A tyrosine on a loop of the target, an NlpC/P60 domain-containing protein from Streptosporangiales, lies where the first and third helices of a 66-residue minibinder both reach it. The rest of the site mixes further tyrosines with small polar residues and a few charges.

Target sequence: MGSAAPAASEERVHQASSVAREAVQHAKKQVGKPYRYGAEGPRAFDCSGLVQYAYKKAGKSISRTTYTQFDQGRSVSRSNLRPGDLVFFYSGPSHVGMYIGNGRMIHAPSSGKTIQTAKMAGYYNRQLVGARRVA

Starting binder: DEEARLEVEGKLARVEGDFERQGGPSAETLRRYLRQVEEYRRTVPASQQPLVDAFIAELRRLVRAQ

Backbone model:
């Protein structure tokens, strides 16, 4: 009953699909779980495994690897990102996260780290090579 | 220090991207990347070496699972 309203009317007009919003919620539930190469959940994830798992829980199948995920859905410019959009980094690309709004993403960063949020600024902004909307 | 950490993370991500593009790690591929990452470790600042060490440990575990 007491949930906050969306911040602005423009955000409501551009609100992510229900599948994308569910995927964001599922990704957020994984915060704190370990990064592990080749892992697809539920106990550990690599970068593409995390976003695949989150969408699968929301009822949408996407491919397993970062480079094949970069070919799915439709291209999205940085200025048009919505929560649930996949954001891709480095040559290949070789890293993927999920945009969650307010200039932040959730991702599985590397061995020795956990699933976490990160600001898409500075280094990440310079390394961003594209984004895809799969739902 | 954050910039240095993110640079190291980016390099390690590229290694894993090569794994994906090659269809997963063969024993030969794992040993090759282990050598490359061990050499890379020598070039990173001391503050970031534990991050590379975590990745090396993962590679060694994968090699042992052959």
């Amino acid at each position: 009953m007491g949930s906050a309203a969306p911040a602005a009317s423009e955000e409501r007009v551009h609100q992510a699909s229900s599948v994308a919003r569910e995927a964001v919620q599922h990704a957020k539930k994984q915060v704190g779980k370990p990064y592990r190469y080749g892992a697809e959940g539920p106990r550990a994830f690599d970068c593409s495994g995390l976003v695949q798992y989150a969408y699968k829980k929301a009822g949408k199948s996407i491919s397993r690897t970062t480079y094949t995920q970069f070919d799915q859905g439709r291209s999205v410019s940085r200025s048009n990102l919505r929560p649930g959009d996949l954001v891709f980094f480095y040559s290949g690309p070789s890293h993927v996260g999920m945009y969650i709004g307010n200039g932040r993403m959730i991702h599985a960063p590397s061995s020795g780290k956990t699933i976490q949020t990160a600001k898409m600024a500075g280094y990440y902004n310079r390394q961003l090579v594209g984004a895809r909307r799969v739902a | 220090d954050e910039e240095a950490r993110l640079e190291v993370e980016g390099k390690l991500a590229r290694v894993e991207g090569d794994f994906e593009r090659q269809g997963g790690p063969s024993a030969e591929t794992l040993r090759r990347y282990l050598r490359q990452v061990e050499e890379y470790r020598r070039t990173v600042p001391a503050s970031q070496q534990p991050l590379v060490d975590a990745f090396i440990a993962e590679l060694r575990r994968l090699v042992r699972a052959q």

That tyrosine is target Y37. Binder helix 1 supplies most of the starting interface, running from target Y123 and R126 past Y90 to Y37 and Y67. All structures here are computed, and effects on binding are predicted by scoring those models, not measured. Each design makes a replacement in the reference, the best binder so far.

## Design 1: F19T

Binder F19, in helix 1, rests against target Y37 and is replaced by threonine. This is predicted to weaken binding, so the starting binder remains the reference. T19 hydrogen-bonds to Y37, and binder E58 also gains contact with that tyrosine. These additions apparently do not make up for the lost nonpolar packing.

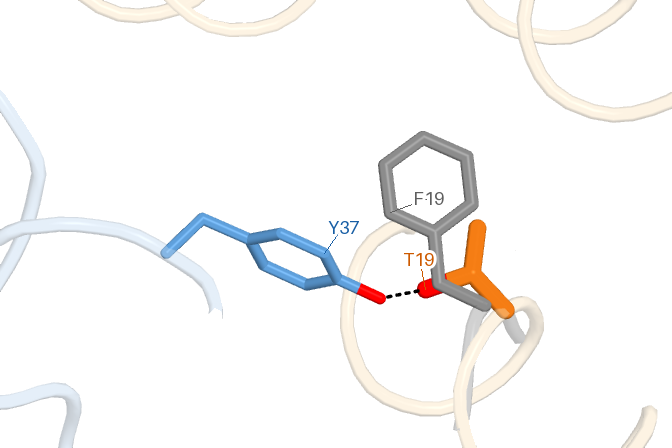
F19T beside target Y37, with the old side chain gray, the new one orange and the target blue. The close-ups each come from a single predicted structure, whose polar contacts are dashed; the text counts only contacts that most of the models share.

## Design 2: P25K

Lysine replaces binder P25, a loop residue that also lies against target Y37. The replacement is predicted to be tolerated, but brings no gain and is not kept. K25 has no lasting target contact, and binder E20 loses its hydrogen bonds to target S48 and T66. The contacts do not explain why this costs so little.

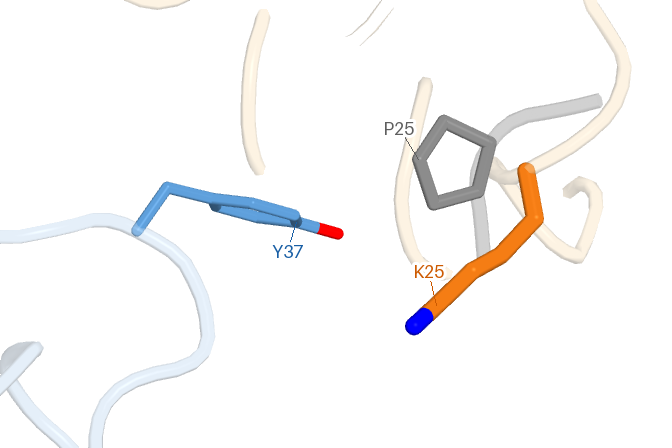
P25K with target Y37.

## Design 3: E20V

Binder E20, in helix 1, hydrogen-bonds to target S48 and T66 and touches T65 and Y67, while lying near the like-charged D46. With valine here, the design is far inferior by the score and is discarded. The binder can no longer be placed reliably on the target. A short hydrocarbon cannot form those hydrogen bonds, which may help position the helix.

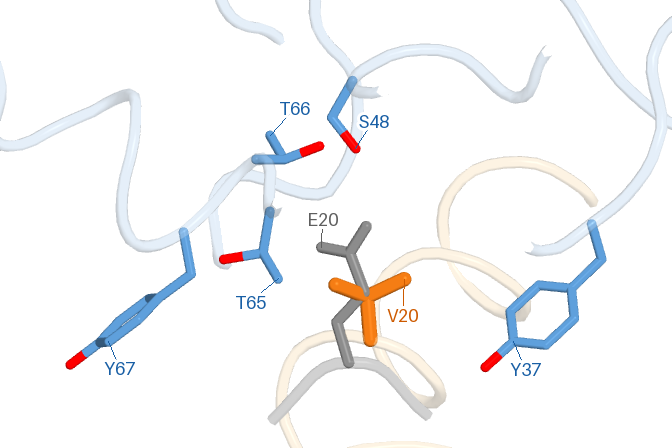
E20V among target Y37, S48, T65, T66 and Y67.

## Design 4: R5E

Binder R5, early in helix 1, holds its positive charge near target K113. Glutamate in its place is predicted to strengthen binding, and this design becomes the reference. E5 forms a salt bridge with K113, and binder E9 gains a hydrogen bond to target Y124. Turning repulsion into attraction is the likely benefit.

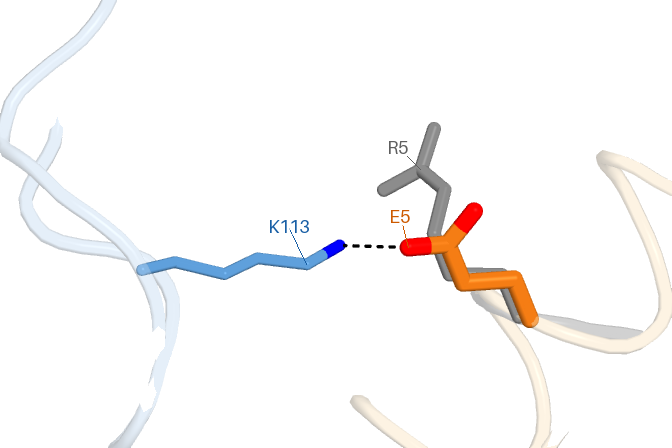
R5E beside target K113.

## Design 5: G10Y

Tyrosine replaces binder G10, which only grazes target Y90 and Y123 from helix 1. The design is about level with the reference by the score, so glycine stays. Y10 lies against both rings, and binder E9 against target Y124. Added contact evidently need not improve the prediction.

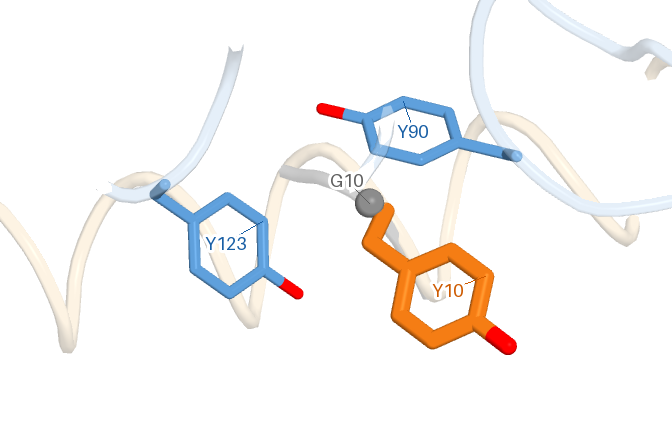
G10Y with target Y90 and Y123.

## Design 6: F19L

Binder F19, whose ring meets target Y37, now becomes leucine. The design outperforms the reference in silico, and F19L is carried forward with R5E. L19 keeps the contact with Y37, while binder E20 settles against target T66. Leucine is nonpolar like phenylalanine and longer than threonine, so it may preserve the packing with a better fit.

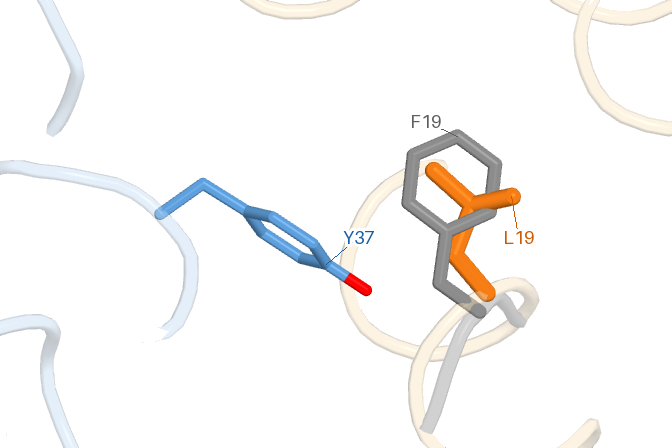
F19L beside target Y37.

## Design 7: G17N

Binder G17, in helix 1, makes only glancing contact with target S94. Asparagine here is predicted to be damaging and is not retained. N17 and binder A13 now press against S94, but binder R14 loses its contacts with target Y90 and Q127, and binder E20 its hydrogen bond to target S48. The added bulk may nudge the helix out of position.

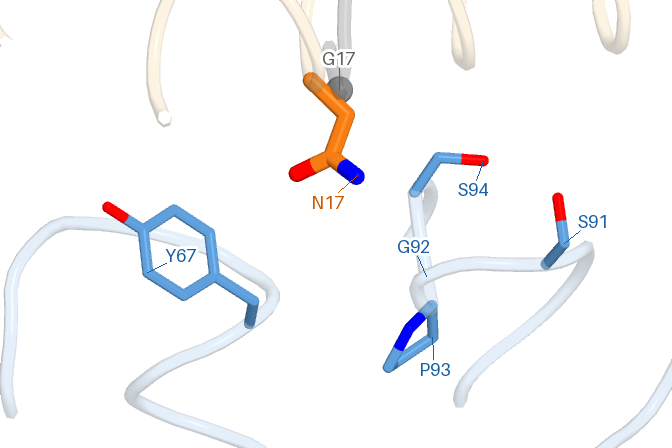
G17N near target Y67, S91, G92, P93 and S94.

## Design 8: R21I

Isoleucine replaces binder R21, which lies against target Y67 late in helix 1. Binding is predicted to weaken greatly, and arginine stays. I21 still touches Y67, but binder R14 trades target Y90 and Q127 for S91, and binder E20 loses its packing against target T66. Arginine's reach or charge probably supplies something that nonpolar contact alone cannot.

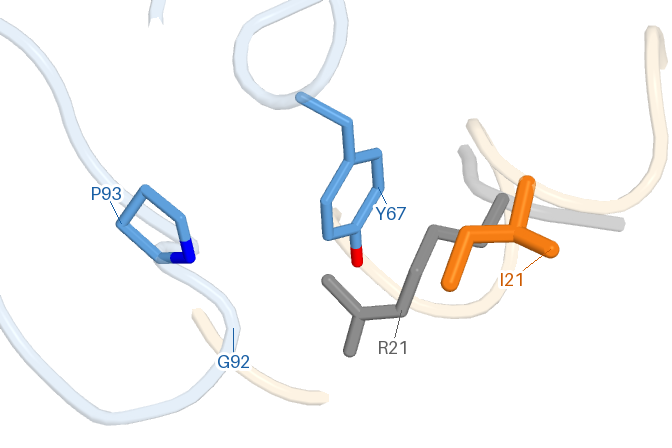
R21I with target Y67, G92 and P93.

## Design 9: L51P

Binder L51, in helix 3, leans on target K113 and is replaced by proline. This is predicted to be advantageous, and L51P joins R5E/F19L in the reference. P51 only brushes target S111 and G112, but binder L6 gains a backbone hydrogen bond to target Y123, and binder A13 and E16 meet target H95 and S110, respectively. Although proline often disrupts helices, removing leucine's bulk may let helix 1 sit closer to the target.

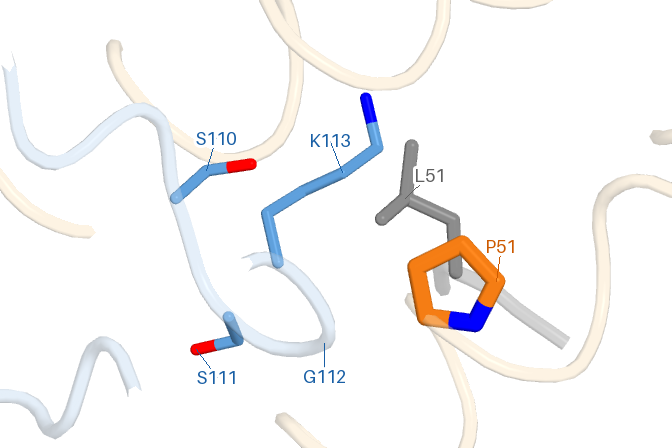
L51P beside target S110, S111, G112 and K113.

## Design 10: Q49R

Arginine replaces binder Q49, a helix 3 residue without a regular partner on the target. Predicted binding is essentially unchanged, and the reference stands. R49 finds no partner either, so its charge probably lies too far away to matter.

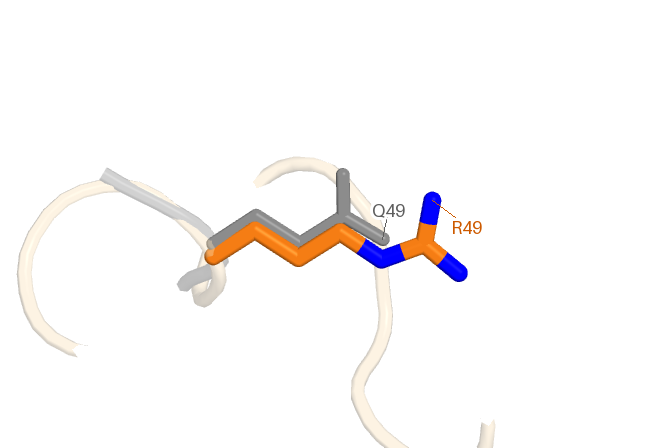
Q49R, with no target residue near enough to draw.

## Design 11: E7R

Binder E7, in helix 1, contacts target Y123 and is changed to arginine. The design underperforms in silico and is set aside. R7 still meets Y123, but amid other shifts, binder L6 loses its backbone hydrogen bond to that residue and binder E9 its salt bridge with target K113. The charge reversal may unsettle these neighbors.

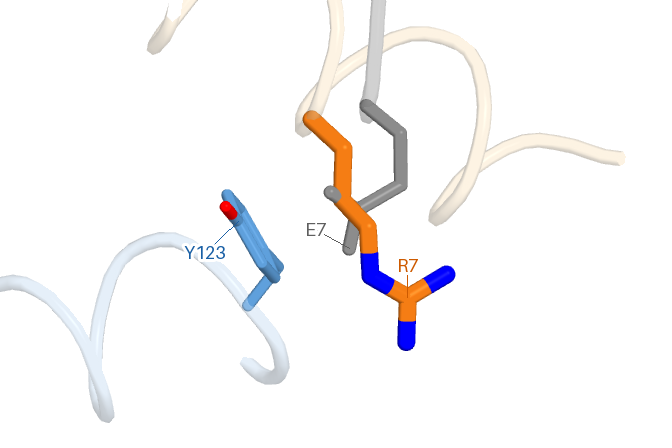
E7R beside target Y123.

## Design 12: P25K

Lysine again replaces binder P25, which in the present reference has no consistent target contact. The design is inferior by the score, so proline remains. K25 skims target Y37 and binder F55 gains contact with it, while binder L19 loses its backbone hydrogen bond there, and binder E16 and E20 lose some packing. The effect of this replacement seems to depend on the surrounding sequence.

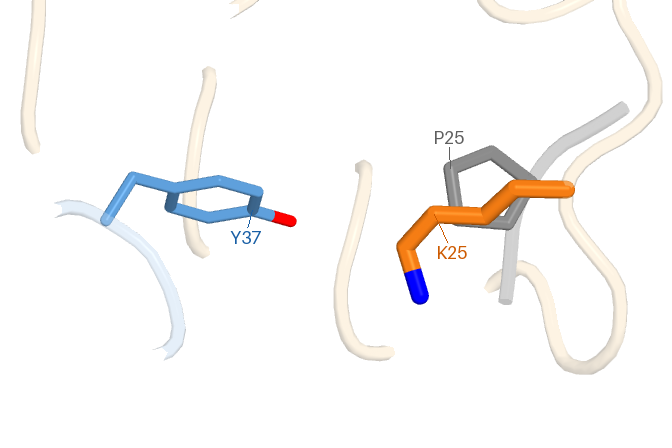
P25K near target Y37.

## Design 13: L6Y

Binder L6, in helix 1, nestles against target Y123 and Y124, and its backbone hydrogen-bonds to Y123. Tyrosine here is predicted to be severely damaging and is rejected. Y6 keeps those contacts, yet farther along the helix, binder E16 loses contacts with target S110 and S111, and binder L19 its hydrogen bond to target Y37. The larger ring may lever the helix away.

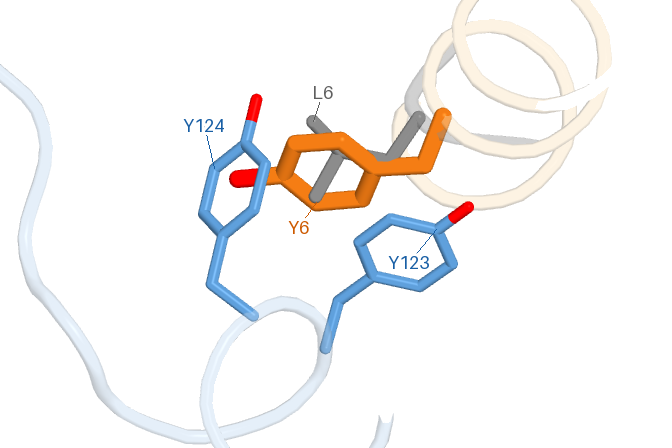
L6Y with target Y123 and Y124.

## Design 14: Q36T

Threonine replaces binder Q36, in helix 2, which has no sustained contact with the target. The design underperforms by a wide margin in silico and is dropped. T36 also stays clear of the target, but binder E16 loses its contact with target S110, and binder L19 its hydrogen bond to target Y37. Threonine's branched side chain suits helices poorly and may disturb the fold, though the contacts do not establish this.

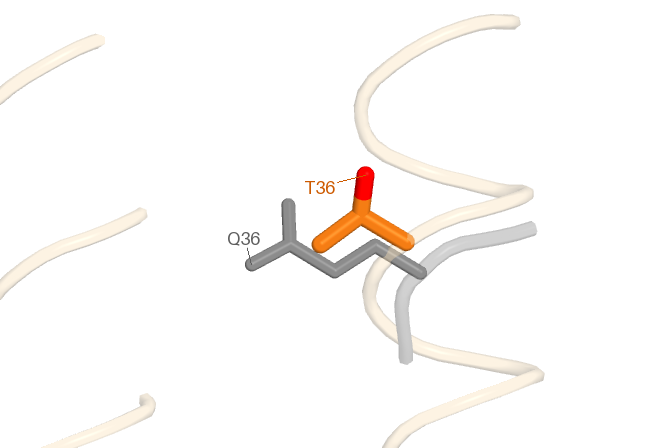
Q36T, with no target residue within drawing range.

## Design 15: I56V

Binder I56, in helix 3, does not consistently touch the target and is shortened to valine. The replacement is predicted to be tolerated without benefit, leaving the reference as it is. V56 likewise stays out of the interface, and so similar a side chain probably changes little.

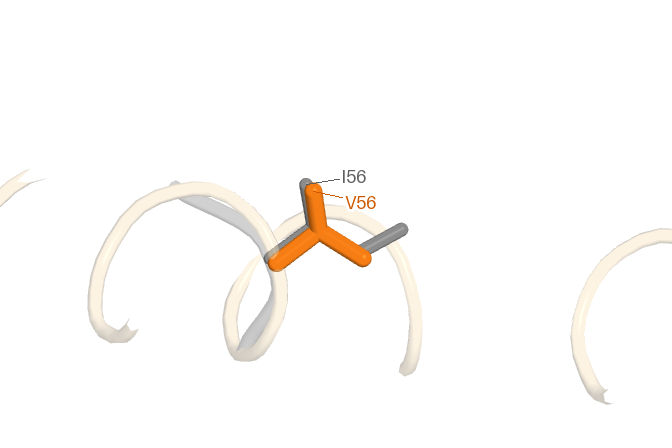
I56V, with no target residue close enough to show.

## Design 16: R21E

Glutamate replaces binder R21, reversing the charge next to target Y67. This is predicted to weaken binding sharply and is not carried forward. The model yields no dependable placement of the binder. Together with the isoleucine result, this suggests a preference for a long, positive side chain.

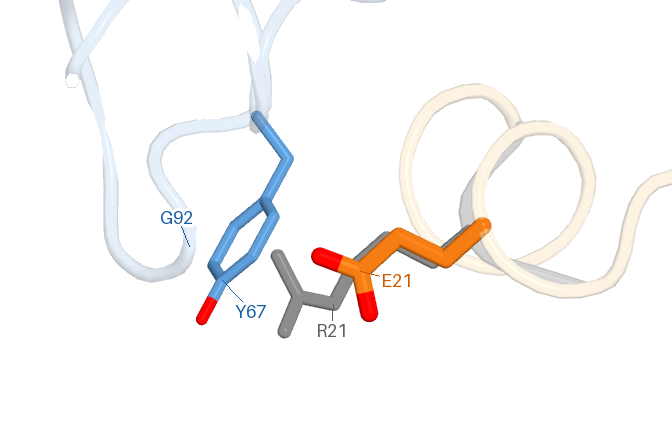
R21E with target Y67 and G92.

## Design 17: E20Q

Binder E20, hydrogen-bonded to target S48 and T66 and close to the acidic D46, becomes neutral glutamine. The design is inferior by the score, and glutamate is retained. Q20 hydrogen-bonds to D46 and still touches target T65, but loses the bonds to S48 and T66. As valine also suggests, the carboxylate's hydrogen bonds seem to outweigh the nearby repulsion.

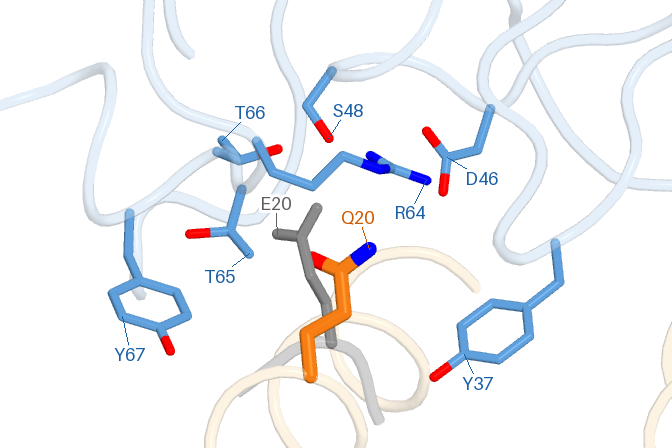
E20Q among target Y37, D46, S48, R64, T65, T66 and Y67.

## What the target wants

The best design overall is design 9, carrying R5E/F19L/L51P. It is far superior to the starting binder by the score, and its interface is predicted with confidence.

Final binder: DEEAELEVEGKLARVEGDLERQGGPSAETLRRYLRQVEEYRRTVPASQQPPVDAFIAELRRLVRAQ

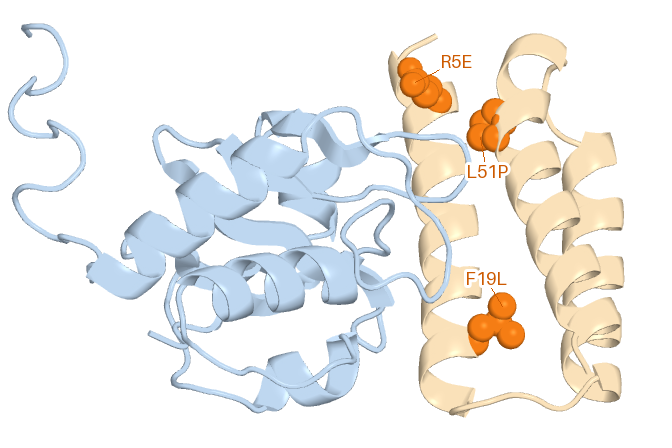
The final complex, with the target pale blue, the binder pale orange and the R5E/F19L/L51P side chains as orange spheres.

The predictions favor an interface carried by binder helix 1. Its glutamates serve the polar parts of the site: E5 and E9 pair with target K113, E3 pairs with target R126, E16 hydrogen-bonds to target Y35 and S111, and E20 to target S48 and T66. Against the target's tyrosines, the favored binder residues are leucine at 6 for Y123 and Y124, leucine at 19 for Y37, and arginine at 21 for Y67. In helix 3, proline is preferred to leucine at 51.

The predictions also argue against adding bulk at binder positions 6 and 17, putting a short polar residue at 19, reversing the charge at 7, or giving up the charges at 20 and 21. They favor keeping binder P25 and Q36 as well, even though neither has a steady partner on the target in the final complex.